# Substitutions in a nanobody designed against thymidine kinase

The target was thymidine kinase from the Terrabacteria group.

Target sequence: MYFLNRNAKIGWVEVITGCMFAGKTEEFIRRIVRLSYAKFKIQVFKPAIDNRYSNDNVVSHSQKSIKAISVNNTKELLAKLAPYTDVVGIDEVQFFDNEIVKVADDLANKGIIVIVNGLDKDFRAEPFLNVEQLMSKAEEVKKLHAICVKCGNLANRTQRLINGKPANYHDPIVLIGEKDKYEARCRHCHEVVY

Starting nanobody, numbered sequentially like the target: QLQLVESGGGLVQAGGSMRLSCAASGSISDDIMGWHRQAPGKQRELVAAILFGNPFYDDSVKGRFTISRDNTKNTVYLQMNSLKVEDTAVYYCARLRYSDPIKLYWGQGTQVTVSS

Predicted complex (target, then binder):
Amino acid sequence: MYFLNRNAKIGWVEVITGCMFAGKTEEFIRRIVRLSYAKFKIQVFKPAIDNRYSNDNVVSHSQKSIKAISVNNTKELLAKLAPYTDVVGIDEVQFFDNEIVKVADDLANKGIIVIVNGLDKDFRAEPFLNVEQLMSKAEEVKKLHAICVKCGNLANRTQRLINGKPANYHDPIVLIGEKDKYEARCRHCHEVVY
Amino acid sequence: QLQLVESGGGLVQAGGSMRLSCAASGSISDDIMGWHRQAPGKQRELVAAILFGNPFYDDSVKGRFTISRDNTKNTVYLQMNSLKVEDTAVYYCARLRYSDPIKLYWGQGTQVTVSS
């Protein structure tokens, strides 16, 4: 994020958000790669819990990839933050404890560019609280859209299907297993059973 | 700024096949690309769309039409098989930029006429 009269050492927070399949990881990688060309020192962190949804590898298998440091929580992220870091990327930020909100803000106050990427809503279309708060604190918020698989309109909801049927509202927010499937849906096609 | 140029339309007999192409200016790799059609006296309707490797098809064309793209050529395609008279329409390429998801960019359209 740049102004006509740039200050030499200003940090800020950027939030890339949207439902699954909206291209958040692609946008996240694109921004990080662009900053790497500007010789910034960059660290990218991801939650260790994400290893159960995807491999403990770099951010994307289907696209260009970047290296990431797996951490269990915000305290571990801070412990692994290298000195002189100019940019901190945080992947799957919705899975971090709520301390991530204060930490992102504090890093930006110290002149670090903080770029976070994560789901704004869970499968019930309810907000992830930490992402909600990050969006309020950020200088930039990018809300990406997918294609609704039912009607082809812009989608901003993550539909969870259990054995082909809509998930129950009371089901766990984080679901471990191979039975659940996700797809993108618009507000009109999104379904949750109570 | 963004130009979309359709090609490949024309006259075809029912049961036949046709491939539409849409060349875009600039990279399309992160954009939603799609095809809409407008039959005489009807509103423009979505036929197919694609974001990365994830296509959408209207029920009226599932199994008969295939949307694809070549990001190295910034071109999106619509392969239309088993054409029906009801497929007669002007077909428009459509682009939604990842950077501005509200603004829809259109080509000028290409006529597809399916004769019985």

All structures and binding effects described here were computed, and none was measured.

## Leu51 to Gln and Ile102 to Phe

With Leu51 to Gln and Ile102 to Phe, the nanobody was predicted to grip the target better. In CDR2, Leu51 had rested against target Ala146 and Ile147; glutamine stayed against Ile147 and hydrogen-bonded to the backbone of His145 and Ile147. In CDR3, Ile102 had lacked a stable partner, whereas the larger phenylalanine reached target His145 and Leu154. Either gain could explain the result. This design became the template, the best design so far and the basis for further substitutions.

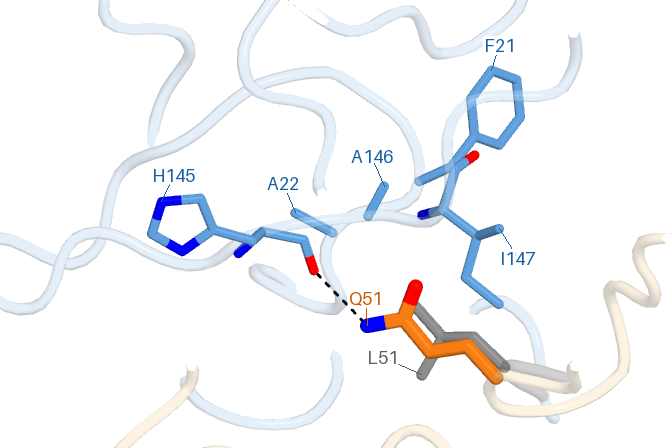
Leu51 to Gln beside target His145, Ala146 and Ile147, with the old side chain gray, the new one orange and target residues blue. Each close-up shows one of several predicted models, with close polar atoms joined by dashes; the discussion ignores those that don't recur across predictions.

## Asp30 to Phe and Ser99 to Glu

Asp30 to Phe and Ser99 to Glu made predicted binding stronger. In CDR1, Asp30 gave up a salt bridge with target Arg30 for a ring lying against the helical residues Glu26, Glu27 and Arg30, whose side chains offer nonpolar carbon beneath their charged tips. Position 99 in CDR3 only grazed target Lys142 before and after. The contacts pointed to Phe30, although its effect was not isolated. Both substitutions entered the template.

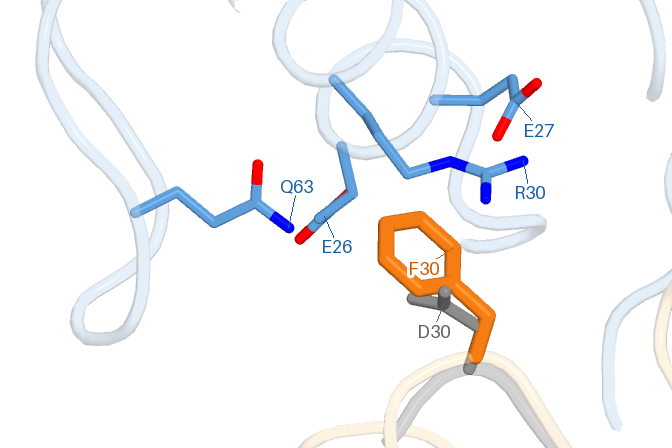
Asp30 to Phe beside target Glu26, Glu27 and Arg30.

## Ala49 to Gly

Once Ala49 to Gly was introduced, the nanobody became a much weaker binder in the prediction. Both residues at this CDR2 position merely brushed target Ile147, so the contacts did not explain the loss. Glycine may have loosened the nanobody's own structure. The template kept Ala49.

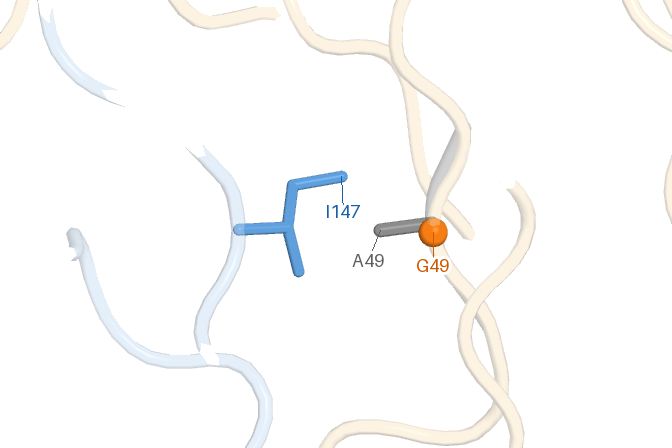
Ala49 to Gly near target Ile147.

## Tyr98 to Phe and Phe102 to Ile

Tyr98 to Phe and Phe102 to Ile appeared to impair modelled binding severely. In CDR3, Phe98 preserved the tyrosine's packing against target Glu27, Lys142 and Leu144 and its backbone hydrogen bond to Lys142. Ile102, however, lost hold of target His145 and Leu154. This suggested that the ring at 102 mattered, though a cost from removing the tyrosine hydroxyl could not be excluded. Neither substitution was kept.

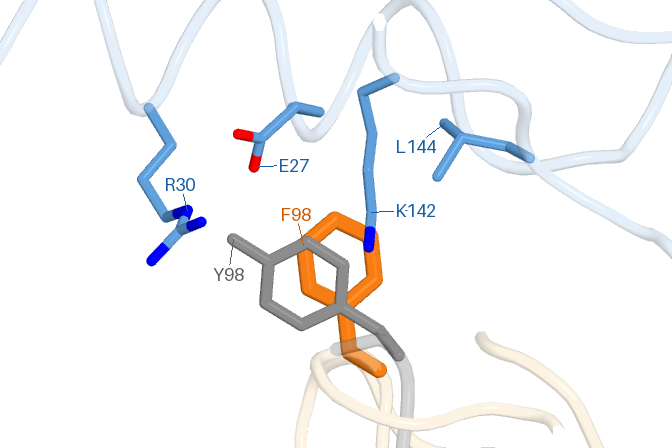
Tyr98 to Phe among target Glu27, Arg30, Lys142 and Leu144.

## Gln51 to Phe

Gln51 to Phe, when placed in the template, seemed highly unfavorable to computed binding. Glutamine had touched target Ile147 and hydrogen-bonded to the His145 backbone. Phenylalanine contacted Ala22, Ala146 and Ile147 but could not form that bond. The lost bond or a poor fit of the bulky ring between these target loops may have been responsible. The template was unchanged.

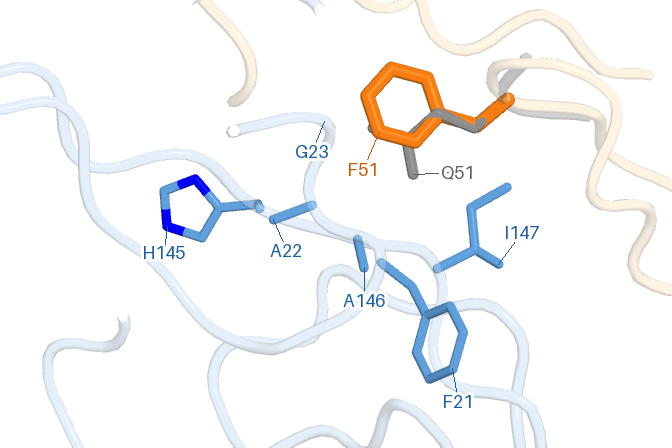
Gln51 to Phe among target Ala22, His145, Ala146 and Ile147.

## Phe30 to Pro

When Phe30 to Pro was introduced into the template, predicted binding declined sharply. The packing against target Glu26, Glu27 and Arg30 disappeared, and proline made no lasting contact in its place. This single substitution supported a role for the ring against the helix, although proline might also have distorted CDR1. Phe30 was retained.

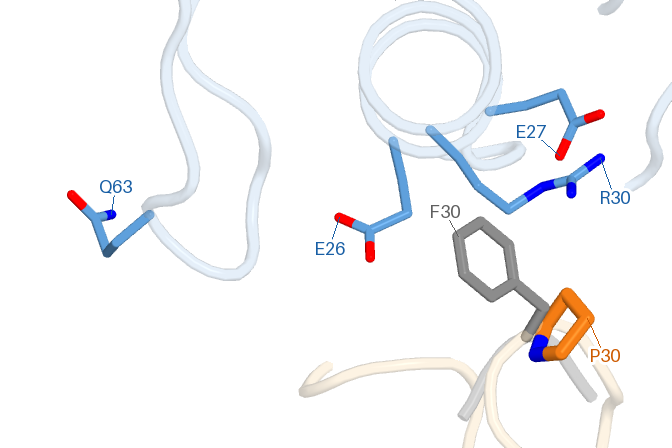
Phe30 to Pro beside target Glu26, Glu27 and Arg30.

## Gln51 to Leu and Phe52 to Lys

With Gln51 to Leu and Phe52 to Lys, the nanobody was expected to grip the target far worse. In the template, Gln51 had engaged target His145 and Ile147, while its CDR2 neighbor Phe52 lay against Gly23 and Glu26. The new design could not be placed reliably on the target, leaving no contacts to interpret. A flexible, charged lysine was plausibly a poor replacement for a flat ring against glycine, but the two substitutions were not separated. Both were discarded.

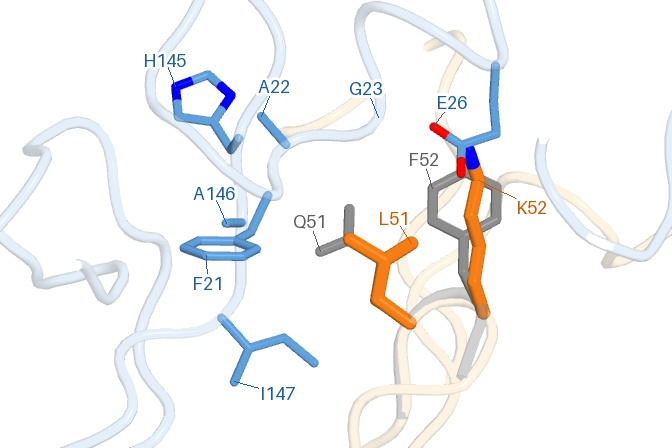
Gln51 to Leu and Phe52 to Lys, laid onto the template's pose near target Gly23, Glu26, His145 and Ile147.

## Leu96 to Arg

Leu96 to Arg made computed binding stronger. This CDR3 position lay against target Leu154 in both designs, as arginine's long carbon chain can pack much like leucine. Nanobody Pro101 also gained contact with Leu154. Since arginine showed no salt bridge to the target, the benefit may have come indirectly, through a better-seated CDR3. Arg96 joined the template.

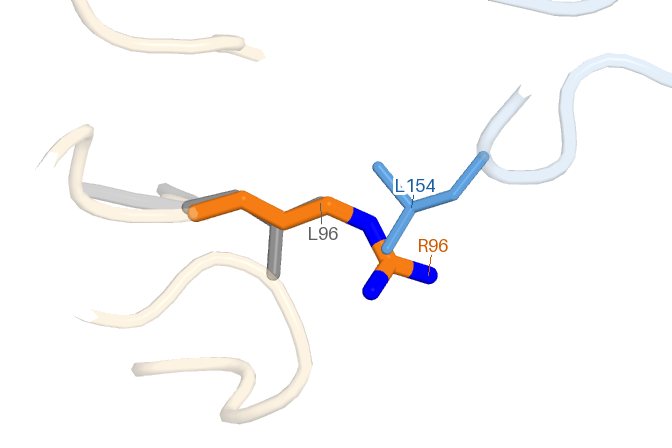
Leu96 to Arg beside target Leu154.

## Gln51 to Val and Phe102 to Asn

Once Gln51 to Val and Phe102 to Asn were introduced, the nanobody was predicted to become a far weaker binder. No dependable binding orientation emerged, so any explanation rested on the earlier contacts. Valine could not reproduce the side-chain hydrogen bond from Gln51 to the target His145 backbone, and the small, polar asparagine probably could not cover target His145 and Leu154 as Phe102 had. The template stood.

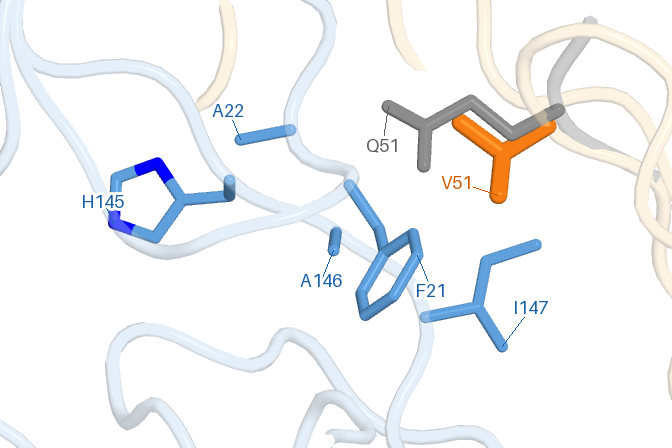
Gln51 to Val, laid onto the template's pose near target His145, Ala146 and Ile147.

## Gln51 to Leu and Pro101 to Met

Gln51 to Leu and Pro101 to Met appeared to improve modelled binding. Leu51 gave up the hydrogen bond to target His145, kept contact with Ile147 and added Ala22, both suitable nonpolar partners. In CDR3, Met101 met target Leu154 just as proline had, perhaps with a more adaptable fit. The hydrogen bond therefore seemed dispensable here, though neither substitution could be credited alone. Both were carried into the template.

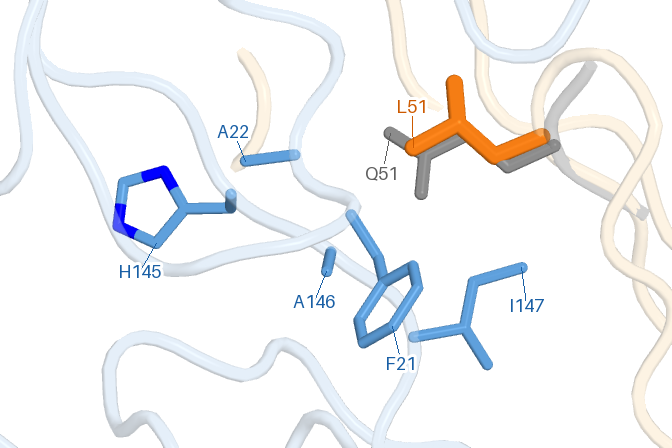
Gln51 to Leu among target Ala22, His145 and Ile147.

## Phe30 to Asp and Glu99 to Asp

Phe30 to Asp and Glu99 to Asp, when placed in the template, seemed strongly unfavorable to predicted binding. Asp30 recovered the salt bridge with target Arg30, but sacrificed the ring's packing and brought a negative charge close to Glu26. Asp99 formed a backbone hydrogen bond to target Lys142, which Glu99 had only skimmed.

Meanwhile, nanobody Tyr98 lost its hydrogen bonds to target Glu27 and Lys142, along with its packing against the latter. New contacts from nanobody Leu51, Tyr98 and Met101 to target Ala146, Arg30 and His145, respectively, evidently did not compensate. Neither substitution was adopted.

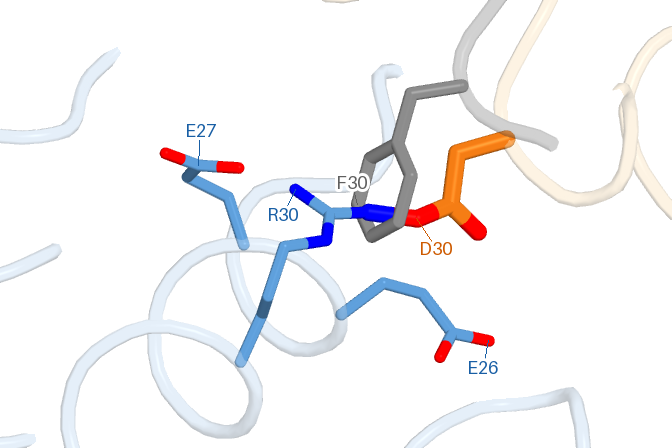
Phe30 to Asp beside target Glu26, Glu27 and Arg30.

## Ile50 to Trp and Phe52 to Tyr

When Ile50 to Trp and Phe52 to Tyr were introduced into the template, computed binding declined steeply. Position 50 in CDR2 hardly reached target Ile147 with either side chain. Tyr52 kept the contacts with target Gly23 and Glu26 and added Ala22, while nanobody Ala49 settled against Ile147. These gains did not explain the decline, which might have reflected crowding by tryptophan or an unsatisfied tyrosine hydroxyl. The template was retained.

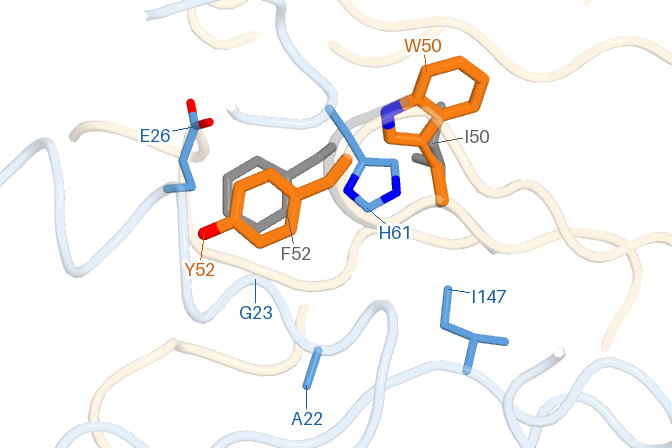
Ile50 to Trp and Phe52 to Tyr near target Ala22, Gly23, Glu26 and Ile147.

## Ile50 to Gln and Met101 to Phe

With Ile50 to Gln and Met101 to Phe, the nanobody was predicted to grip the target worse. Position 50 remained at the fringe of target Ile147, while Phe101 kept methionine's contact with target Leu154 and added His145. Again the contacts offered no clear cause. Ile50 may have supported CDR2 from within, but it was never changed alone. This design was set aside.

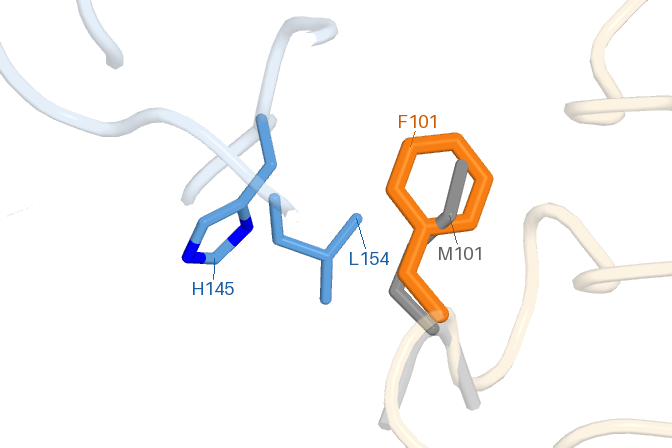
Met101 to Phe beside target His145 and Leu154.

## Leu51 to Trp and Tyr98 to Asp

Leu51 to Trp and Tyr98 to Asp made modelled binding much weaker. Trp51 kept target Ile147, exchanged Ala22 for Ala146 and hydrogen-bonded to the Phe21 backbone. Tyr98 had lain against target Glu27, Lys142 and Leu144, with hydrogen bonds to Glu27 and Arg31 and a backbone bond to Lys142. Asp98 replaced this network with salt bridges to Arg30 and Lys142, while sitting near the like-charged Glu27. Lost packing, repulsion and excess bulk at 51 could all have contributed. The template did not change.

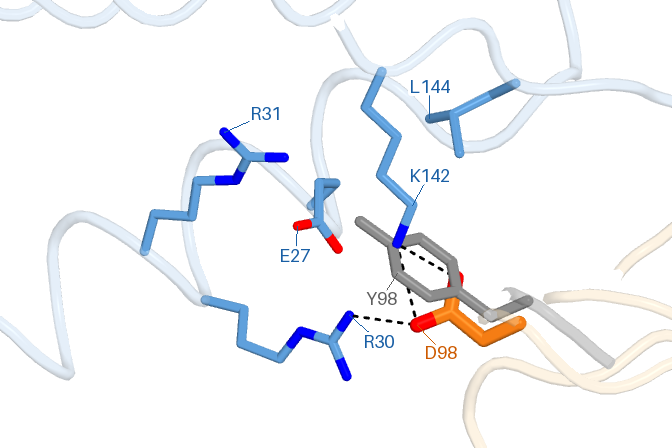
Tyr98 to Asp among target Glu27, Arg30, Arg31, Lys142 and Leu144.

## Leu51 to Val and Phe102 to Leu

Once Leu51 to Val and Phe102 to Leu were introduced, the nanobody became a far weaker binder by prediction. Its position on the target was too uncertain to assign contacts. Both replacements were hydrophobic but smaller, suggesting insufficient reach toward target Ala22 and Ile147 from position 51, toward His145 and Leu154 from position 102, or both. Neither was kept.

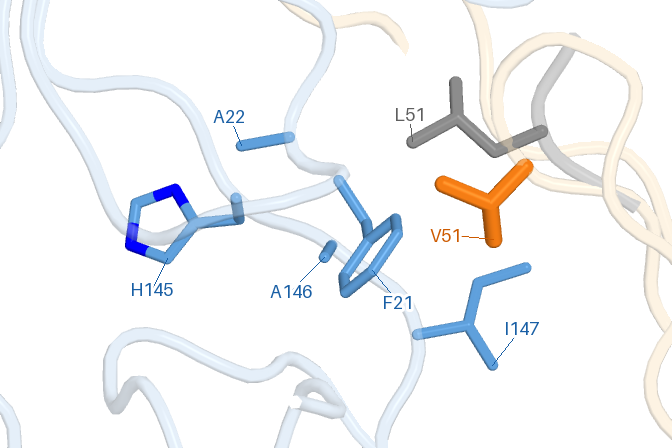
Leu51 to Val, laid onto the template's pose near target Ala22 and Ile147.

## The final design and the target's preferences

The highest-ranked design differed from the start by Asp30 to Phe, Leu96 to Arg, Ser99 to Glu, Pro101 to Met and Ile102 to Phe. It was predicted to bind far better than the starting nanobody, and its interface was modelled with confidence.

Final sequence: QLQLVESGGGLVQAGGSMRLSCAASGSISFDIMGWHRQAPGKQRELVAAILFGNPFYDDSVKGRFTISRDNTKNTVYLQMNSLKVEDTAVYYCARRRYEDMFKLYWGQGTQVTVSS

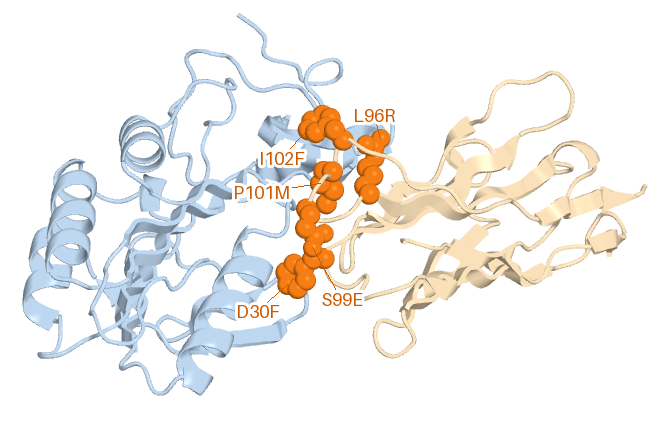
The final complex, with the target pale blue, the nanobody pale orange and side chains that differ from the start as orange spheres.

The predictions favored aromatic side chains at four nanobody positions: Phe30 against target Glu26, Glu27 and Arg30; Phe52 against Gly23 and Glu26; Tyr98 linking Glu27 and Arg31 with Lys142 and Leu144; and Phe102 over His145 and Leu154. They also favored the long side chain of Arg96 at target Leu154, alongside Met101. Position 51 accommodated the medium-sized leucine or glutamine beside target Ile147. Nanobody Ile32, Leu46 and Phe56 completed the interface along the target stretch from Ile147 to Gly152, but were never varied.

The predictions disfavored glycine at 49, proline at 30 and phenylalanine at 51. On the less direct evidence of paired substitutions, they also argued against replacing Ile50 or Phe52, shrinking Phe102, putting valine or tryptophan at 51, or trading the rings at 30 and 98 for aspartates, whose salt bridges came with a target glutamate close by.